Designing a nanobody against an ASCH domain-containing protein

The target is an ASCH domain-containing protein from a marine sediment metagenome.

Target sequence: MTTKILYLTLKRKWFDLIAKGEKRIEYREVKPYWTRRLLDKDGIIKAFDEIHFRNGYGKDAPLLKTEWWGMVENNGMYEILIGDVIK

Starting nanobody, numbered sequentially along the chain: QVQLQESGGGLVQAGGSLRLSCAASGRTLSDYNMGWFRQAPGKEREFVAAIAAVSGKAKYVDSVKGRFTISRDNSKNTVYLEMNSLKPEDTAVYYCGAGDYYSGDLYNADSYDYWGQGTQVTVSS

All structures and outcomes here are model predictions, untested by experiment.

Trial 1. What does Gly104Thr do in the binder's CDR3?

Result: It ranks worse than the incumbent, the best design so far. Gly104 makes a backbone hydrogen bond to target Arg24, whereas the variant has no reliable pose. A branched side chain may hinder that close approach.

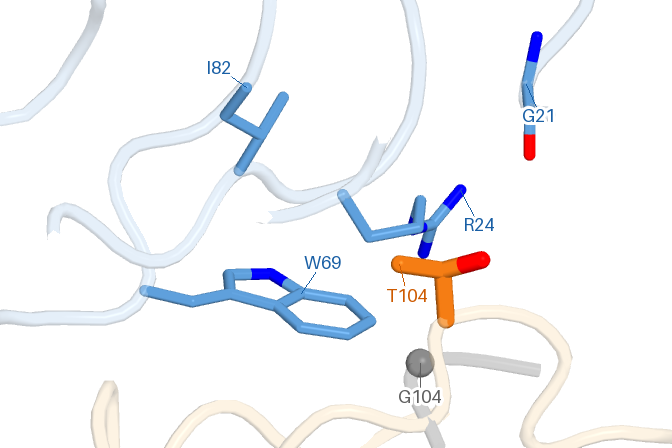
Gly104Thr overlaid on the earlier pose near target Arg24 and Trp69, with the old side chain gray, the new one orange and target residues blue. These views use one predicted model apiece and draw its polar contacts as dashes; the text follows the consensus of the predictions, so the two can differ.

Trial 2. How does Tyr101Phe in CDR3 fare?

Result: Computed binding goes down. Tyr101 rests against target Ile25, Val72 and Leu81 and hydrogen-bonds to Glu79. Phenylalanine lacks the hydroxyl, but its placement is too uncertain to pin the loss on that bond.

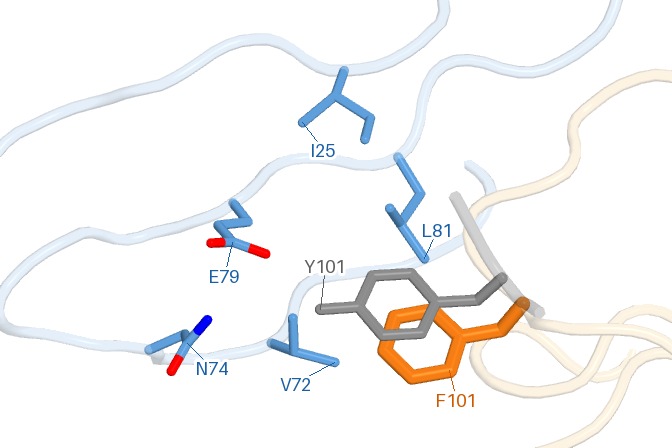
Tyr101Phe with target Ile25, Val72, Glu79 and Leu81.

Trial 3. What follows from Ser55Gly in CDR2?

Result: The design ranks worse. Ser55 lies against target Trp69, and their backbones share a hydrogen bond. Glycine removes the side chain and may loosen the loop, and no clear pose emerges.

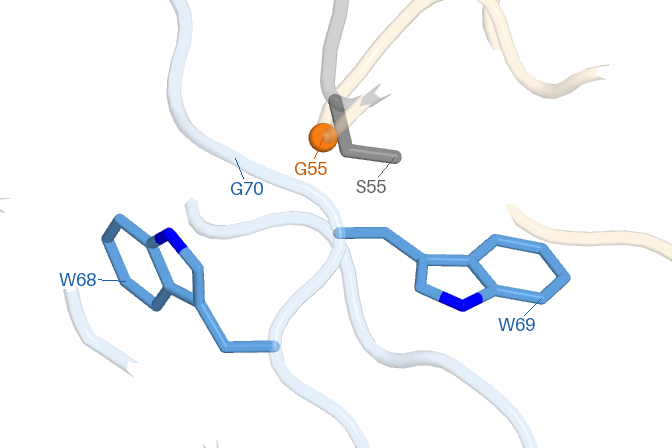
Ser55Gly overlaid on the earlier pose near target Trp69.

Trial 4. What about Tyr102Trp in CDR3?

Result: Computed binding falls. Tyr102 touches target Ile25 and hydrogen-bonds to Asn74 and Glu79. The variant's binding mode is uncertain, perhaps because the larger ring lacks a hydroxyl to reach those polar partners.

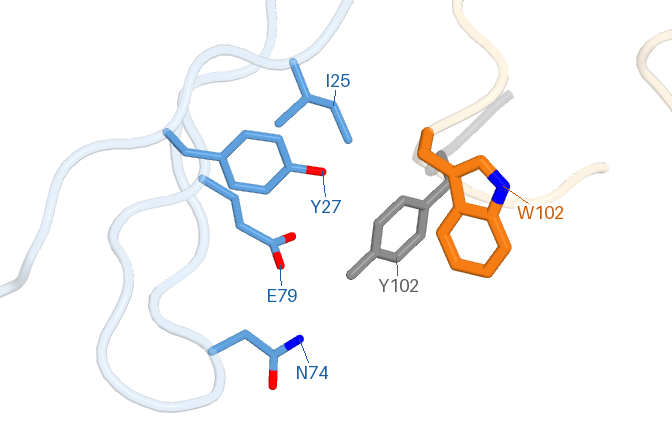
Tyr102Trp with target Ile25, Asn74 and Glu79.

Trial 5. How does Lys57Arg/Leu106Tyr/Tyr107Gly, spanning CDR2 and CDR3, compare?

Result: It ranks worse, without a dependable pose. In the incumbent, Lys57 and Leu106 lean on target Trp69, and Tyr107 hydrogen-bonds to target Asp84. The swaps enlarge two side chains and remove the third, so none can be singled out.

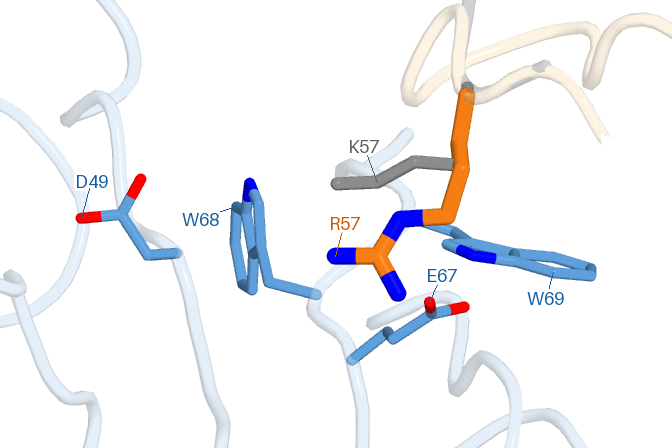
Lys57Arg overlaid on the earlier pose near target Glu67 and Trp69.

Trial 6. What happens with Tyr102Asn?

Result: Computed binding goes down, and the pose is unresolved. Asparagine can form hydrogen bonds, but is probably too short to cover target Ile25 while reaching Asn74 and Glu79. The starting design remains the incumbent.

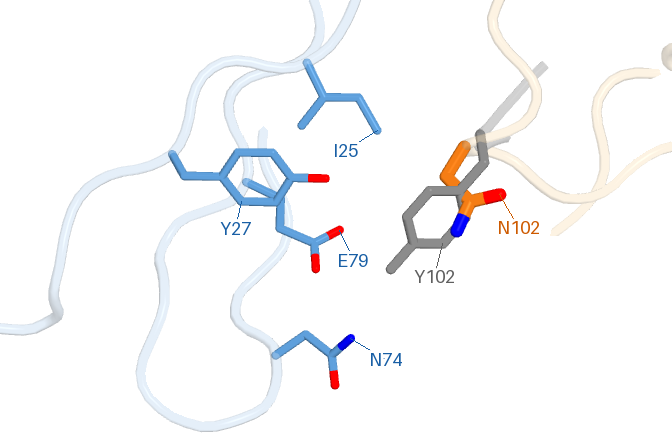
Tyr102Asn with target Ile25, Asn74 and Glu79.

Trial 7. How does Asp100Ser in CDR3 fare?

Result: It ranks better and becomes the incumbent. Neither residue touches the target consistently, so contacts do not explain the gain. Removing a negative charge may affect the loop indirectly.

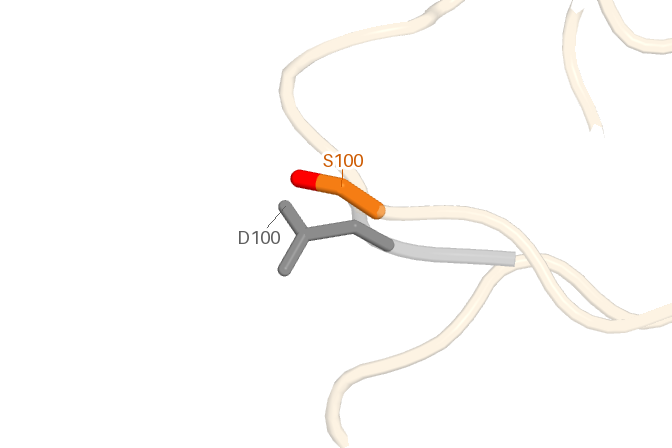
Asp100Ser, with no target residue close enough to be drawn.

Trial 8. What does Ala52Gly do in CDR2?

Result: Computed binding drops sharply, with no clear pose. The methyl group of Ala52 sits against target Trp69. Glycine removes that nonpolar contact and adds flexibility, either of which could matter.

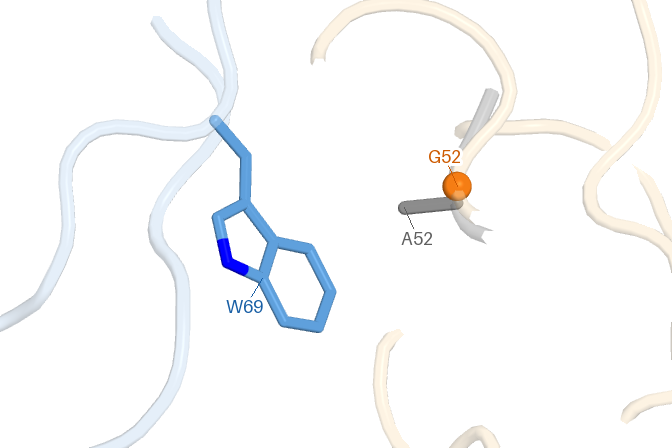
Ala52Gly overlaid on the earlier pose near target Trp69.

Trial 9. How does Tyr101Ile compare?

Result: It ranks about level, and the incumbent stays. Ile101 keeps contact with target Val72 and Leu81 but gives up Ile25 and the Glu79 hydrogen bond. Binder Ser55 regains its backbone bond to target Trp69, which the incumbent lacks. The tyrosine hydroxyl thus seems dispensable, leaving phenylalanine's result unexplained.

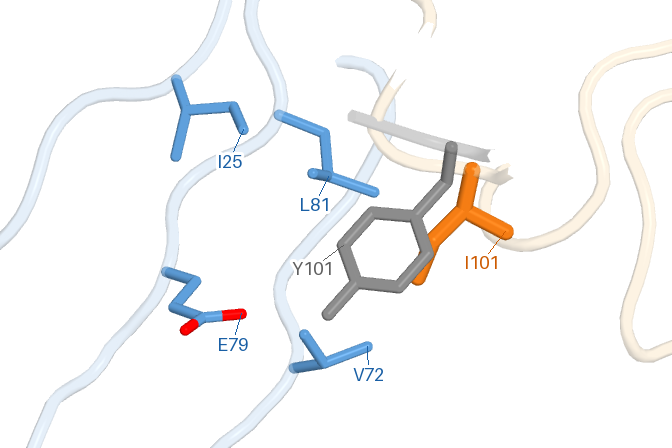
Tyr101Ile with target Ile25, Val72, Glu79 and Leu81.

Trial 10. What follows from Ser55Asn/Gly104Ile/Tyr107Asn, across CDR2 and CDR3?

Result: The design ranks far worse and cannot be placed reliably. The original residues meet target Trp69, Arg24 and Asp84, respectively. Bulk at 104 may interfere, as suspected for threonine, but the three effects cannot be separated.

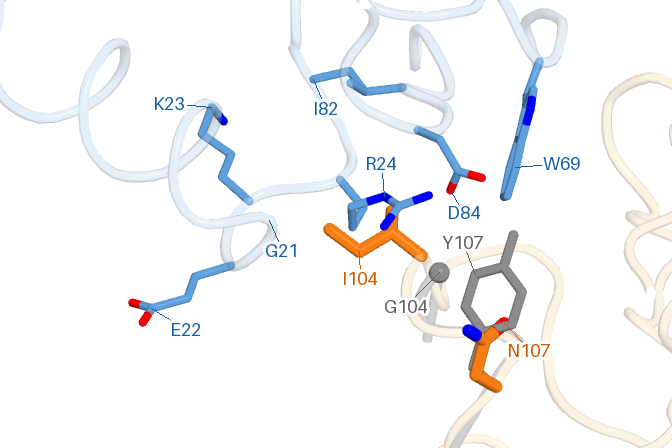
Gly104Ile and Tyr107Asn overlaid on the earlier pose near target Arg24, Trp69 and Asp84.

Trial 11. What about Val54Leu in CDR2?

Result: Computed binding goes down steeply, and the pose becomes uncertain. Val54 nestles against target Gly70 and Leu81. Leucine is also nonpolar but longer, and may not fit among the binder's present side chains.

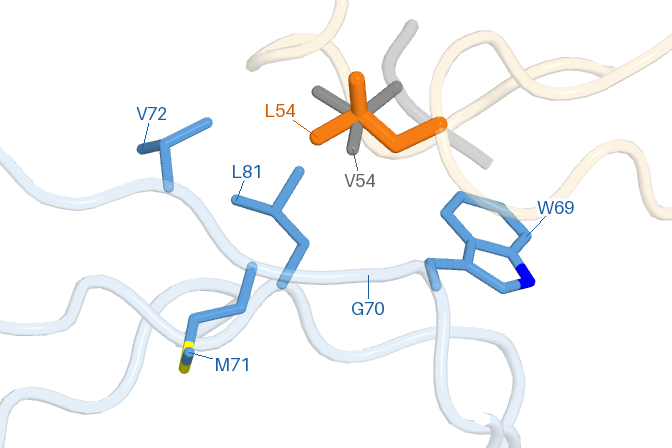
Val54Leu with target Gly70, Met71, Val72 and Leu81.

Trial 12. How does Leu106Asp in CDR3 fare?

Result: It ranks far worse, with no settled pose. Leu106 lies against target Trp69. Aspartate offers less nonpolar surface, and burying its charge against that ring would probably be costly.

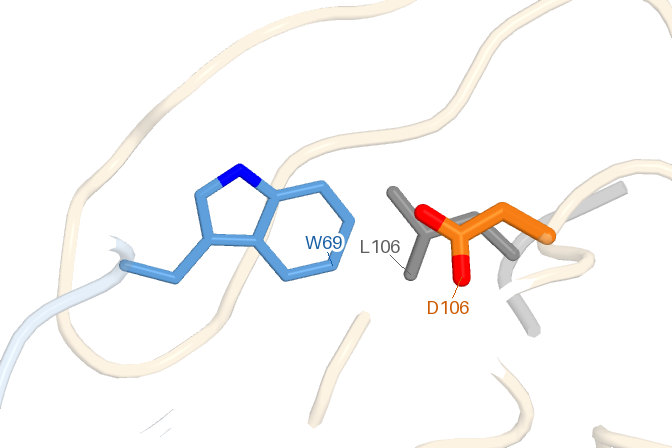
Leu106Asp overlaid on the earlier pose near target Trp69.

Trial 13. What does Tyr101Asn do?

Result: Computed binding falls a long way, and no trustworthy pose remains. A small polar amide is probably a poor cover for target Val72 and Leu81, which both tyrosine and isoleucine reach.

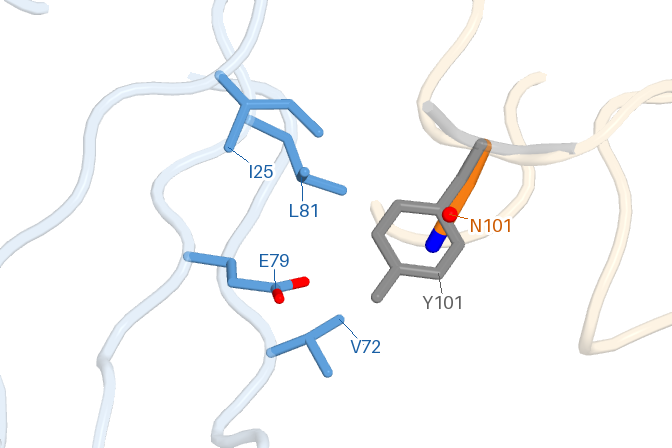
Tyr101Asn overlaid on the earlier pose near target Ile25, Val72, Glu79 and Leu81.

Trial 14. What happens with Ser55Val?

Result: Computed binding goes up, and the swap joins Asp100Ser in the incumbent. Like serine, valine contacts target Trp69, and its nonpolar branches plausibly suit the ring better. Binder Lys57 also gains contact with target Glu67.

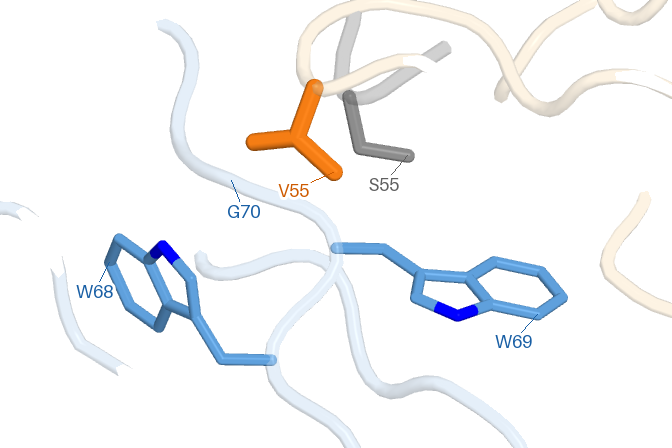
Ser55Val with target Trp68, Trp69 and Gly70.

Trial 15. How does Leu29Val in CDR1 compare?

Result: It ranks better and is carried forward. Neither side chain has a lasting target contact, but binder Val55 gains a backbone hydrogen bond to target Trp69. The smaller residue may let the neighboring loop settle differently.

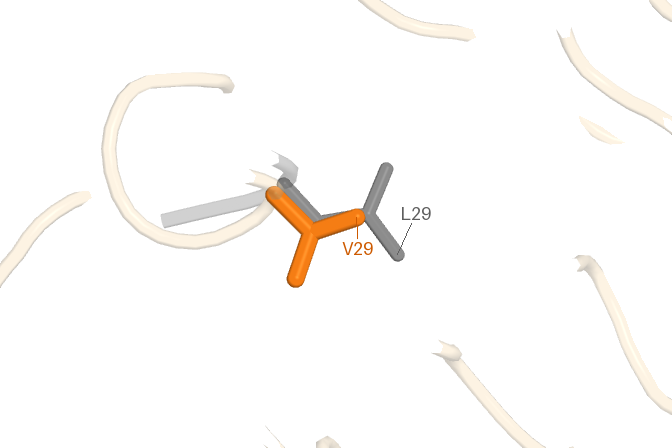
Leu29Val, with no target residue close enough to be drawn.

Trial 16. What follows from Tyr101His?

Result: The design ranks far worse. His101 touches only target Leu81, losing Ile25, Val72 and the Glu79 hydrogen bond, and binder Val55 loses its backbone bond to target Trp69. As with asparagine, polarity may be unwelcome on this nonpolar patch.

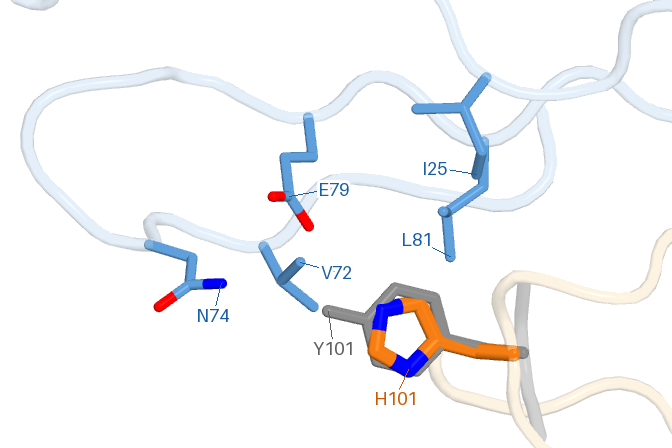
Tyr101His with target Ile25, Val72, Glu79 and Leu81.

Trial 17. How does Ala52Ile/Val54Leu/Tyr101Ile, across CDR2 and CDR3, fare?

Result: Computed binding goes up, and all three swaps enter the incumbent. Ile52 keeps the contact with target Trp69. Leu54 adds target Met71 and Val72 to Gly70 and Leu81, while Ile101 retains only Leu81. Binder Lys57 leaves target Trp69 and forms a salt bridge with Glu67. Binder Tyr102 gains target Leu81 but loses its Asn74 hydrogen bond, and binder Val55 loses its backbone bond to target Trp69.

On an earlier incumbent, Val54Leu alone ranks far worse and Tyr101Ile is neutral. Shrinking residue 101 may make room for leucine to take over contact with target Val72. However, Ala52Ile is never tried alone and the background has changed, so no single swap earns the credit.

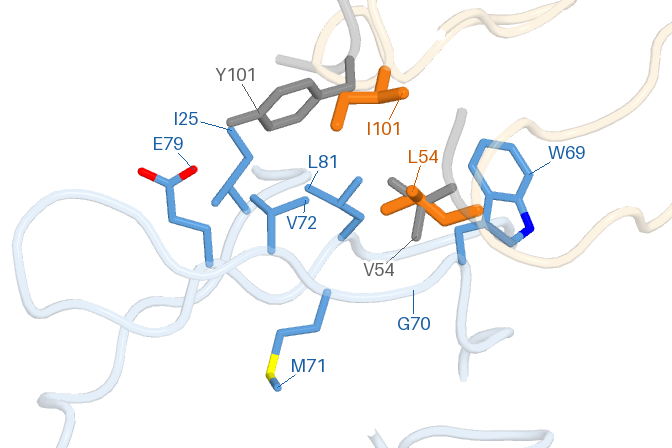
Val54Leu and Tyr101Ile with target Gly70, Met71, Val72 and Leu81.

The best design overall carries Leu29Val/Ala52Ile/Val54Leu/Ser55Val/Asp100Ser/Tyr101Ile. It ranks far better than the start, and its interface is predicted with confidence.

Final sequence: QVQLQESGGGLVQAGGSLRLSCAASGRTVSDYNMGWFRQAPGKEREFVAAIIALVGKAKYVDSVKGRFTISRDNSKNTVYLEMNSLKPEDTAVYYCGAGSIYSGDLYNADSYDYWGQGTQVTVSS

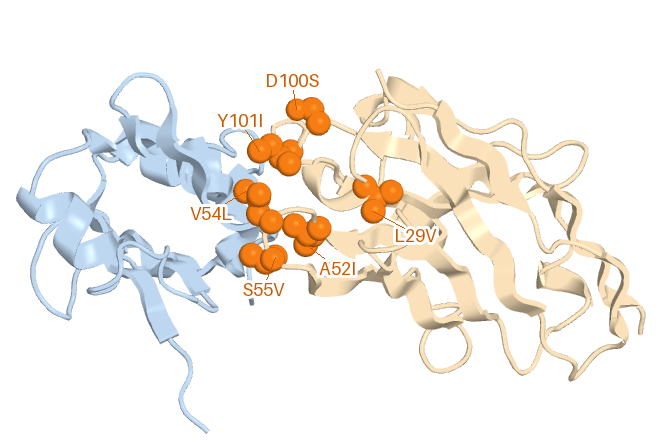
The whole final complex, with the target pale blue, the binder pale orange and side chains that differ from the start as orange spheres.

The predictions favor nonpolar cover for the target's strands. Binder Ile52, Val55 and Leu106 gather around target Trp69, while binder Leu54 and Ile101 share the patch from target Gly70 to Val72 and Leu81, where their sizes seem best chosen together. Polar contacts complete the modelled interface: binder Lys57 and Lys59 pair with target Glu67, binder Lys59 and Tyr107 engage target Asp84, and binder Tyr102 covers target Ile25 while bonding to Glu79. Binder Gly104 offers its backbone to target Arg24. Away from direct contact, the predictions prefer binder Val29 and Ser100.

They disfavor, in the binder, glycine at 52 or 55, aspartate at 106, asparagine, histidine or phenylalanine at 101, tryptophan or asparagine at 102, branched side chains at 104, and leucine at 54 without accompanying changes.